Client: The target is the protein component of Chloroflexus ribonuclease P, the enzyme that trims precursor tRNAs. Its site is an arginine-rich surface of helices, strands and loops.

Target sequence: MRRANRLRRPAQFRRVRQTGRTFSSAWLTLTVAPGRRDGVRCGFITGRRLGKAVQRNRARRRVREAVRLLLPSLTTGYDLLFAIRSPEVIEAPFSQLQADIIRLLRQACLLTTPETEPVSPVSPTSLPQNERGSP

Starting minibinder, 73 residues: MKFEDMSEEERIKYLEEDSPYARKLFKYLEEGKKISEEEFDRLAYKIIEDYGFEVPKFLEETVKKKWKKINQQ

In silico complex, binder last:
Amino acid sequence: MRRANRLRRPAQFRRVRQTGRTFSSAWLTLTVAPGRRDGVRCGFITGRRLGKAVQRNRARRRVREAVRLLLPSLTTGYDLLFAIRSPEVIEAPFSQLQADIIRLLRQACLLTTPETEPVSPVSPTSLPQNERGSP
Amino acid sequence: MKFEDMSEEERIKYLEEDSPYARKLFKYLEEGKKISEEEFDRLAYKIIEDYGFEVPKFLEETVKKKWKKINQQ
């Protein structure tokens, strides 16, 4: 992940903790706070009890990679902090880790990708417009 | 005991027990060794990654002030 997309200073972490909103799964906690309007910065923390240093580093690397792949799909203007709650992150299939992160980002309303289909359940027989496939 | 309820000396000992980055940072400060702001931030970041949200306030308000005092001599 590029340096411009990383939280790096103690003050940045403190501010995100103090001002952010939190969304949780069994594996992760996502805290979201306002940031620079034209960018996204991410931080990744574990806690000593997650495991040994190698395991903690692996968990952080896996979450960071999944988030890096999603960066183009994120709304700008926010700082994001991912706390890893479960050692299951270390060995979970990568696709399941991505799905969990996507779910948290959707709950936070941070995804700009129109992959979420319009929900128009009240339209009787009409098809959603986006089925035609924007390319 | 919560980290925020510890004295400064207790916090330093707690961090040094399990963090080589904390041991390195606090050794530099005790020795009065000048390090760049980039190296300070790097060590602080590595501590935060392992200890989480309770640590940034201490690192910013207490530890960085000590670093600034050394680096402004």

Consultant: Every structure and effect here is a computed prediction, with nothing measured in a lab. Each round is compared with the parent, the best design so far.

Client: Binder Tyr14, in helix 1, has no steady target contact. Does predicted binding rise after Tyr14→Trp?

Consultant: Yes, it rises, and Trp14 joins the parent. It lies against target Arg48 with a backbone hydrogen bond, while binder Glu17 replaces Asp18 as that arginine's salt-bridge partner. The larger ring probably gives the flat, charged end of arginine a better surface to rest on.

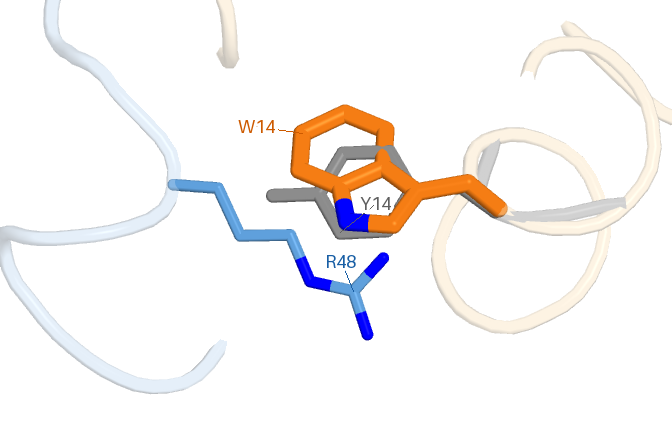
Tyr14→Trp by target Arg48, with the old binder overlaid on the new pose, the old side chain gray, the new orange and the target's blue. Only one of the repeated predictions is pictured each time, with dashes for its possible hydrogen bonds; some don't hold up in repeat predictions, and the text doesn't count them.

Client: In helix 3, binder Tyr45 touches target Leu7 through Pro10, Asp50 pairs with target Arg56 and Arg60, and Glu54 meets target Gly47 and Arg48. How's binding affected by Tyr45→Thr + Asp50→Tyr + Glu54→Lys?

Consultant: Very negatively, in the prediction, so the parent stays. Thr45 hydrogen-bonds to the backbone of target Arg8 and Arg9, Tyr50 trades its salt bridges for contact with target Ala53, and Lys54 has no steady partner. Removing acids beside so many arginines plausibly hurts, but no mutation can be blamed alone.

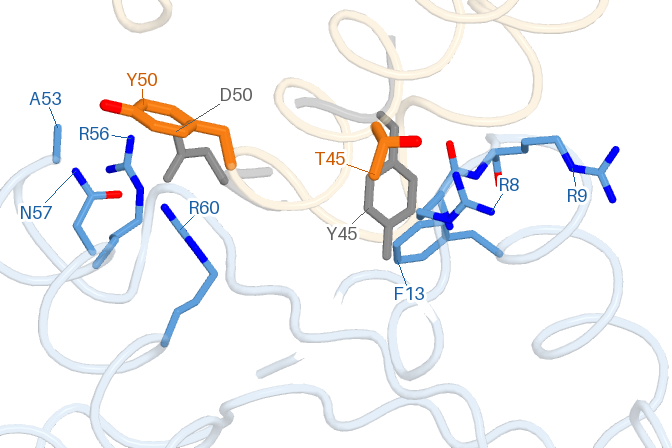
Tyr45→Thr + Asp50→Tyr, with target Arg8, Arg9, Phe13, Ala53, Arg56 and Arg60.

Client: Binder Phe53 rests on target Thr46, Gly47, Ala83 and Ile84. If the binder carried Phe53→Gln, would binding get stronger?

Consultant: No, it is predicted to weaken instead, and Phe53 stays. Gln53 makes only a backbone hydrogen bond to target Arg17, which apparently cannot replace the ring's packing in this parent.

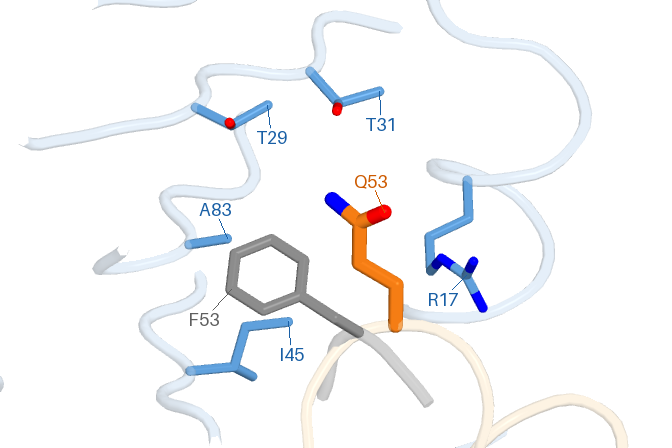
Phe53→Gln, old binder overlaid on the new pose, with target Arg17, Ile45 and Ala83.

Client: Binder Lys2, in a loop, just grazes target Arg49. Does Lys2→His cost us anything?

Consultant: Yes, predicted binding is lost, so Lys2 remains. His2 has no lasting contact, and binder Tyr45 and Pro56 lose touch with target Leu7 and Phe13, respectively. The contacts don't explain why so peripheral a residue matters.

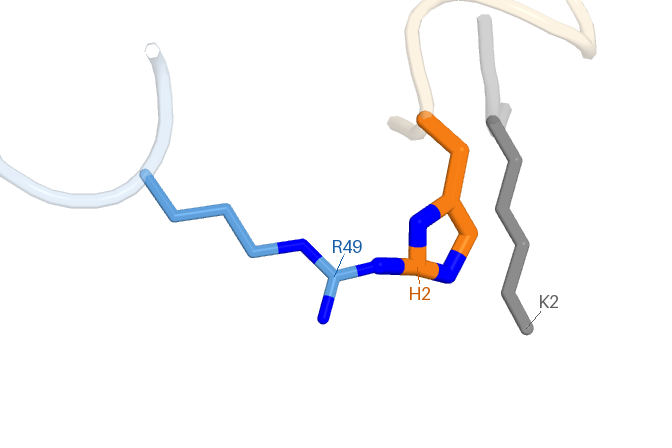
Lys2→His beside target Arg49.

Client: Binder Asp50 has salt bridges to target Arg56 and Arg60, and a backbone hydrogen bond to target Thr46. Determine whether binding rises after Asp50→Gln.

Consultant: No, computed binding falls, and the parent stands. Gln50 has backbone hydrogen bonds to target Thr46 and Arg56, but the salt bridges vanish, as does binder Glu17's. A neutral amide seems a poor substitute for a negative charge between arginines.

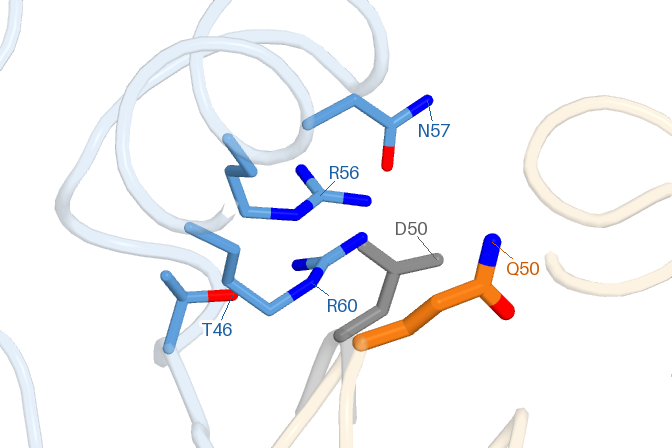
Asp50→Gln among target Thr46, Arg56, Asn57 and Arg60.

Client: Binder Pro56, in helix 3, touches target Phe13. How's binding affected by Pro56→Ile?

Consultant: Positively, as modelled, so Ile56 is carried forward. It reaches both Phe13 and Arg14 on the target, and binder Phe53 shifts from target Thr46 and Gly47 toward Arg17, Ile45 and Leu81. A longer side chain may fill the space better, and removing proline may also ease the helix.

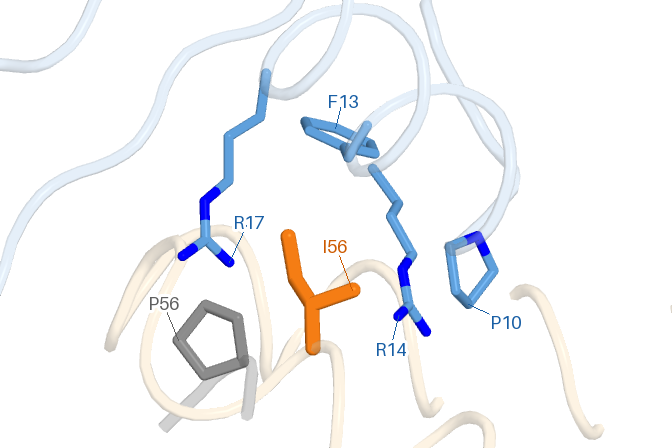
Pro56→Ile with target Pro10, Phe13, Arg14 and Arg17.

Client: Binder Glu30, in helix 2, has no steady contact. Tyr45 touches target Leu7, Arg8 and Phe13, and Phe53 now touches target Arg17, Ile45 and Leu81. Would Glu30→Lys + Tyr45→Phe + Phe53→Gln strengthen binding?

Consultant: Yes, it is expected to get stronger, and all three enter the parent. Lys30 stays uninvolved, and Phe45 keeps target Arg8 and Phe13. Gln53 lies on target Thr46 and Gly47, hydrogen-bonding to the backbones of Thr46 and Ile84, while binder Tyr51 gains target Arg56. Since Gln53 alone does worse in an earlier parent, its value probably depends on its neighbors, and the credit belongs to the set.

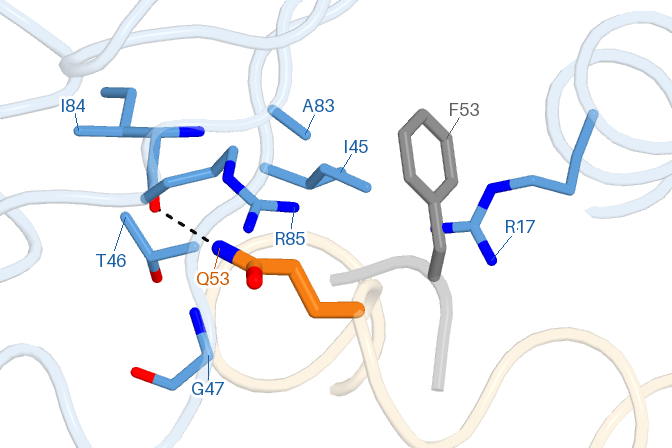
Phe53→Gln, old binder overlaid on the new pose, with target Arg17, Thr46, Gly47 and Ile84.

Client: Binder Glu54 sits against target Gly47 and hydrogen-bonds to the backbone of target Arg48. Does Glu54→Ser cost us anything?

Consultant: Yes, modelled binding drops, so Glu54 stays. Ser54 has no steady partner, and binder Tyr51 loses its hydrogen bond to target Arg56. Serine is likely too short, and it lacks the charge suited to this basic loop.

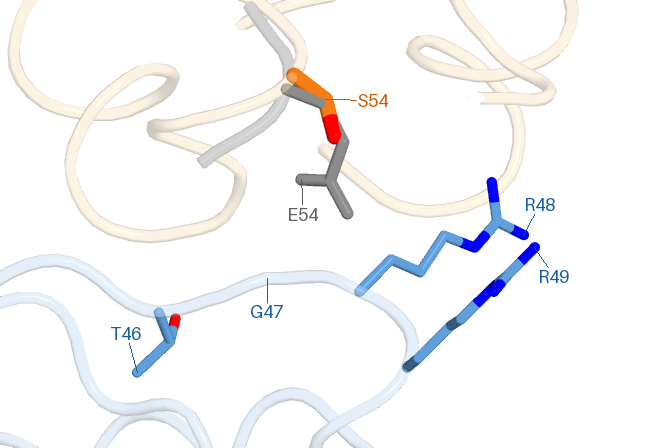
Glu54→Ser near target Thr46, Gly47, Arg48 and Arg49.

Client: Binder Ile56 leans on target Phe13 and Arg14. Does binding rise after Ile56→Glu?

Consultant: No, the prediction stays about flat, and the parent keeps Ile56. Glu56 retains both contacts and adds a salt bridge to target Arg14, but binder Asp50 and Tyr51 lose some contact with target Arg56. Gains and losses may cancel.

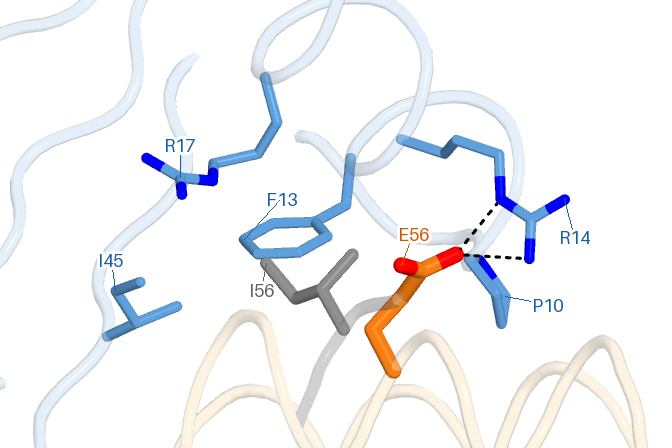
Ile56→Glu with target Pro10, Phe13, Arg14 and Arg17.

Client: Binder Glu60, further along helix 3, touches target Pro10 and Arg14. How's binding affected by Glu60→Trp?

Consultant: It isn't, really, according to the prediction, so Glu60 remains. Trp60 lies against target Ala11 and Arg14, while binder Glu61 stops packing against that arginine. The ring seems merely to exchange one contact for another.

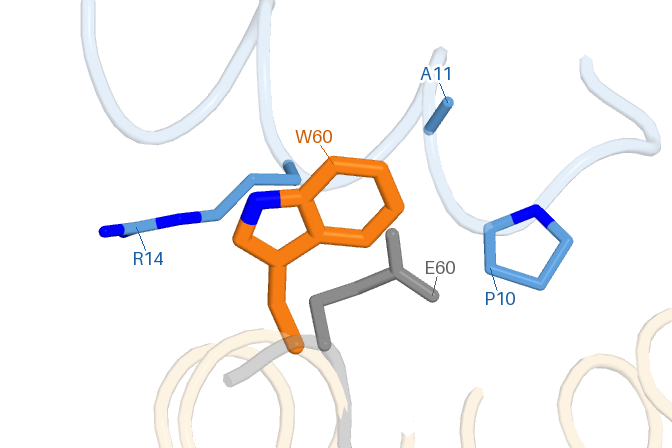
Glu60→Trp beside target Pro10, Ala11 and Arg14.

Client: Binder Asp41 pairs with target Arg9, Asp50 with target Arg56 and Arg60, and Ile56 touches target Phe13 and Arg14. With Asp41→Leu + Asp50→Tyr + Ile56→Met, would binding get stronger?

Consultant: No, it is predicted to weaken greatly, and the parent stands. The variant cannot be placed reliably on the target, so its contacts are unknown. Losing both acids is a plausible cause, though the mutations' effects can't be separated.

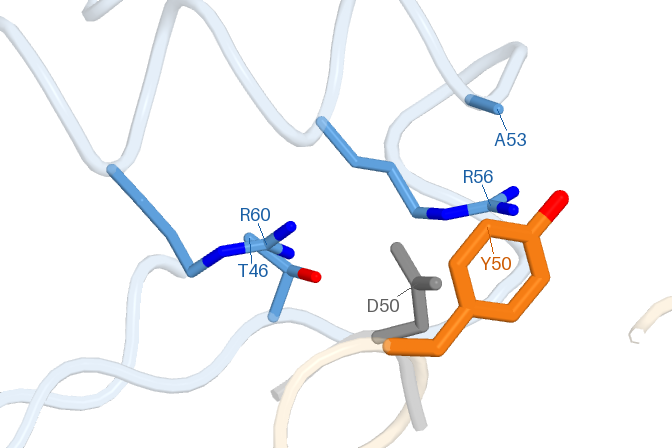
Asp50→Tyr, variant overlaid on the parent's pose, with target Thr46, Ala53, Arg56 and Arg60.

Client: Back to binder Glu54, against target Gly47 and Arg48. Does Glu54→Arg cost us anything?

Consultant: Yes, a great deal of predicted binding, so it is not kept. Arg54 finds no stable contact, and binder Tyr51 lets go of target Arg56. Repulsion from target Arg48 and Arg49 would explain why it fares worse than serine.

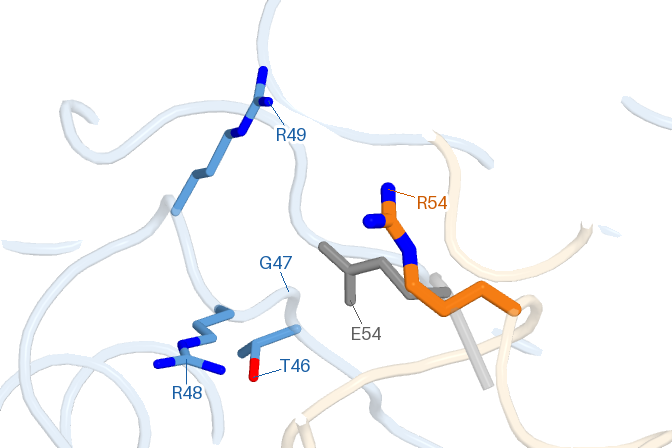
Glu54→Arg near target Thr46, Gly47, Arg48 and Arg49.

Client: Starting from those same Glu54 contacts, determine whether binding rises after Glu54→Asn.

Consultant: No, it falls in the prediction, and Glu54 stays. Asn54 also fails to hold the target loop, and binder Tyr51 again loses target Arg56. Polarity alone appears insufficient without glutamate's reach or charge.

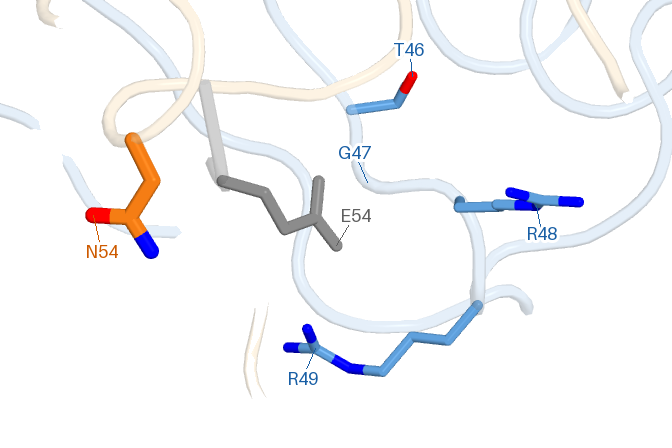
Glu54→Asn near target Thr46, Gly47, Arg48 and Arg49.

Client: Binder Glu17 pairs with target Arg48, binder Ile48 touches target Pro10 and Phe13, and binder Tyr51 contacts target Arg48 and Arg56. How's binding affected by Glu17→Lys + Ile48→Phe + Tyr51→Asn?

Consultant: Very negatively, as computed, so the parent is unchanged. No trustworthy arrangement of the complex emerges. Charge reversal, crowding by phenylalanine and loss of the tyrosine ring could each contribute.

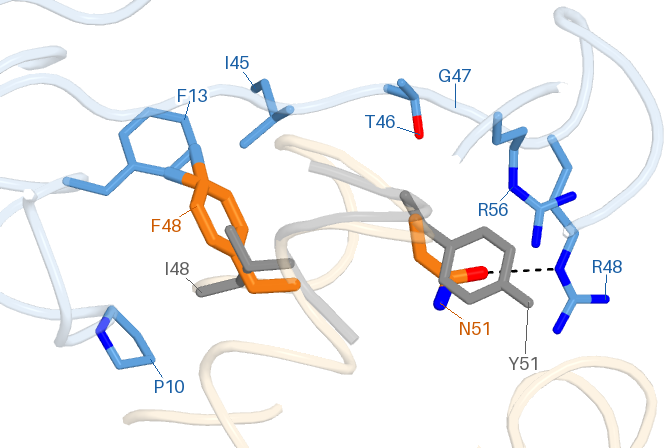
Tyr51→Asn + Ile48→Phe, with target Pro10, Phe13, Arg48 and Arg56.

Client: Binder Glu17's only steady contact is that salt bridge to target Arg48. If the binder carried Glu17→Ala, would binding get stronger?

Consultant: No, it is expected to weaken sharply, so Glu17 remains. Ala17 has no steady partner, binder Trp14 loses its hydrogen bond to target Arg48, and binder Tyr51 loses target Arg56. The glutamate probably holds Arg48 in place for the surrounding contacts.

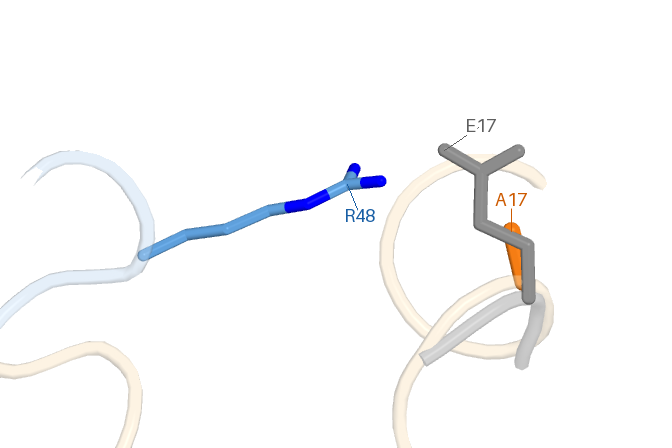
Glu17→Ala beside target Arg48.

Client: Binder Asp18 pairs with target Arg56, Asp41 meets target Arg9 and Pro10, and Ile56 touches target Phe13 and Arg14. Does Asp18→Glu + Asp41→Glu + Ile56→Pro cost us anything?

Consultant: Yes, much of the modelled binding is lost, and none is kept. Glu41 preserves its contacts, but Glu18 only brushes target Arg56, and Pro56 hardly reaches target Arg17. Binder Glu17 also loses its salt bridge. Restoring proline likely contributes, given the earlier gain from replacing it, but the longer acids may too.

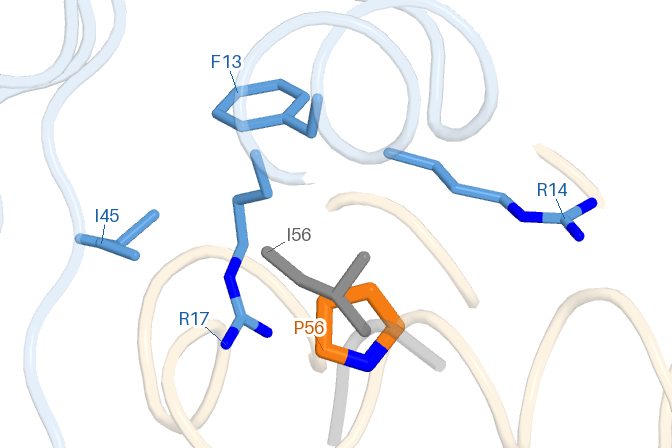
Ile56→Pro with target Phe13, Arg14, Arg17 and Ile45.

Client: Which design comes out best?

Consultant: The one carrying Tyr14→Trp + Glu30→Lys + Tyr45→Phe + Phe53→Gln + Pro56→Ile. It is predicted to bind far better than the start, with a confidently modelled interface.

Final sequence: MKFEDMSEEERIKWLEEDSPYARKLFKYLKEGKKISEEEFDRLAFKIIEDYGQEVIKFLEETVKKKWKKINQQ

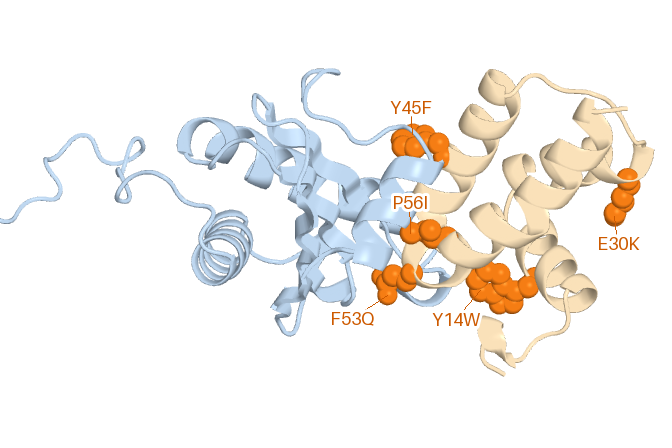
The whole final complex, target pale blue and binder pale orange, with side chains that differ from the start as orange spheres.

Client: What does this target want from a binder?

Consultant: The predictions favor well-placed acids: binder Glu17 at target Arg48, Asp50 between target Arg56 and Arg60, and Glu54 against target Gly47 and Arg48. Beside them, they favor tryptophan over tyrosine at binder position 14. Binder Tyr51 lies against target Arg48 and Arg56, and Phe45 and Ile48 cover target Phe13, though no round isolates these three.

At binder position 56, they favor a side chain reaching target Phe13 and Arg14, whether isoleucine or glutamate, and position 60 accepts glutamate or tryptophan. Binder Gln53 suits the target's backbone in the final design, but that appears to depend on context. They disfavor proline at 56, neutral replacements for the acids at 17, 50 and 54, and especially a positive charge at 54.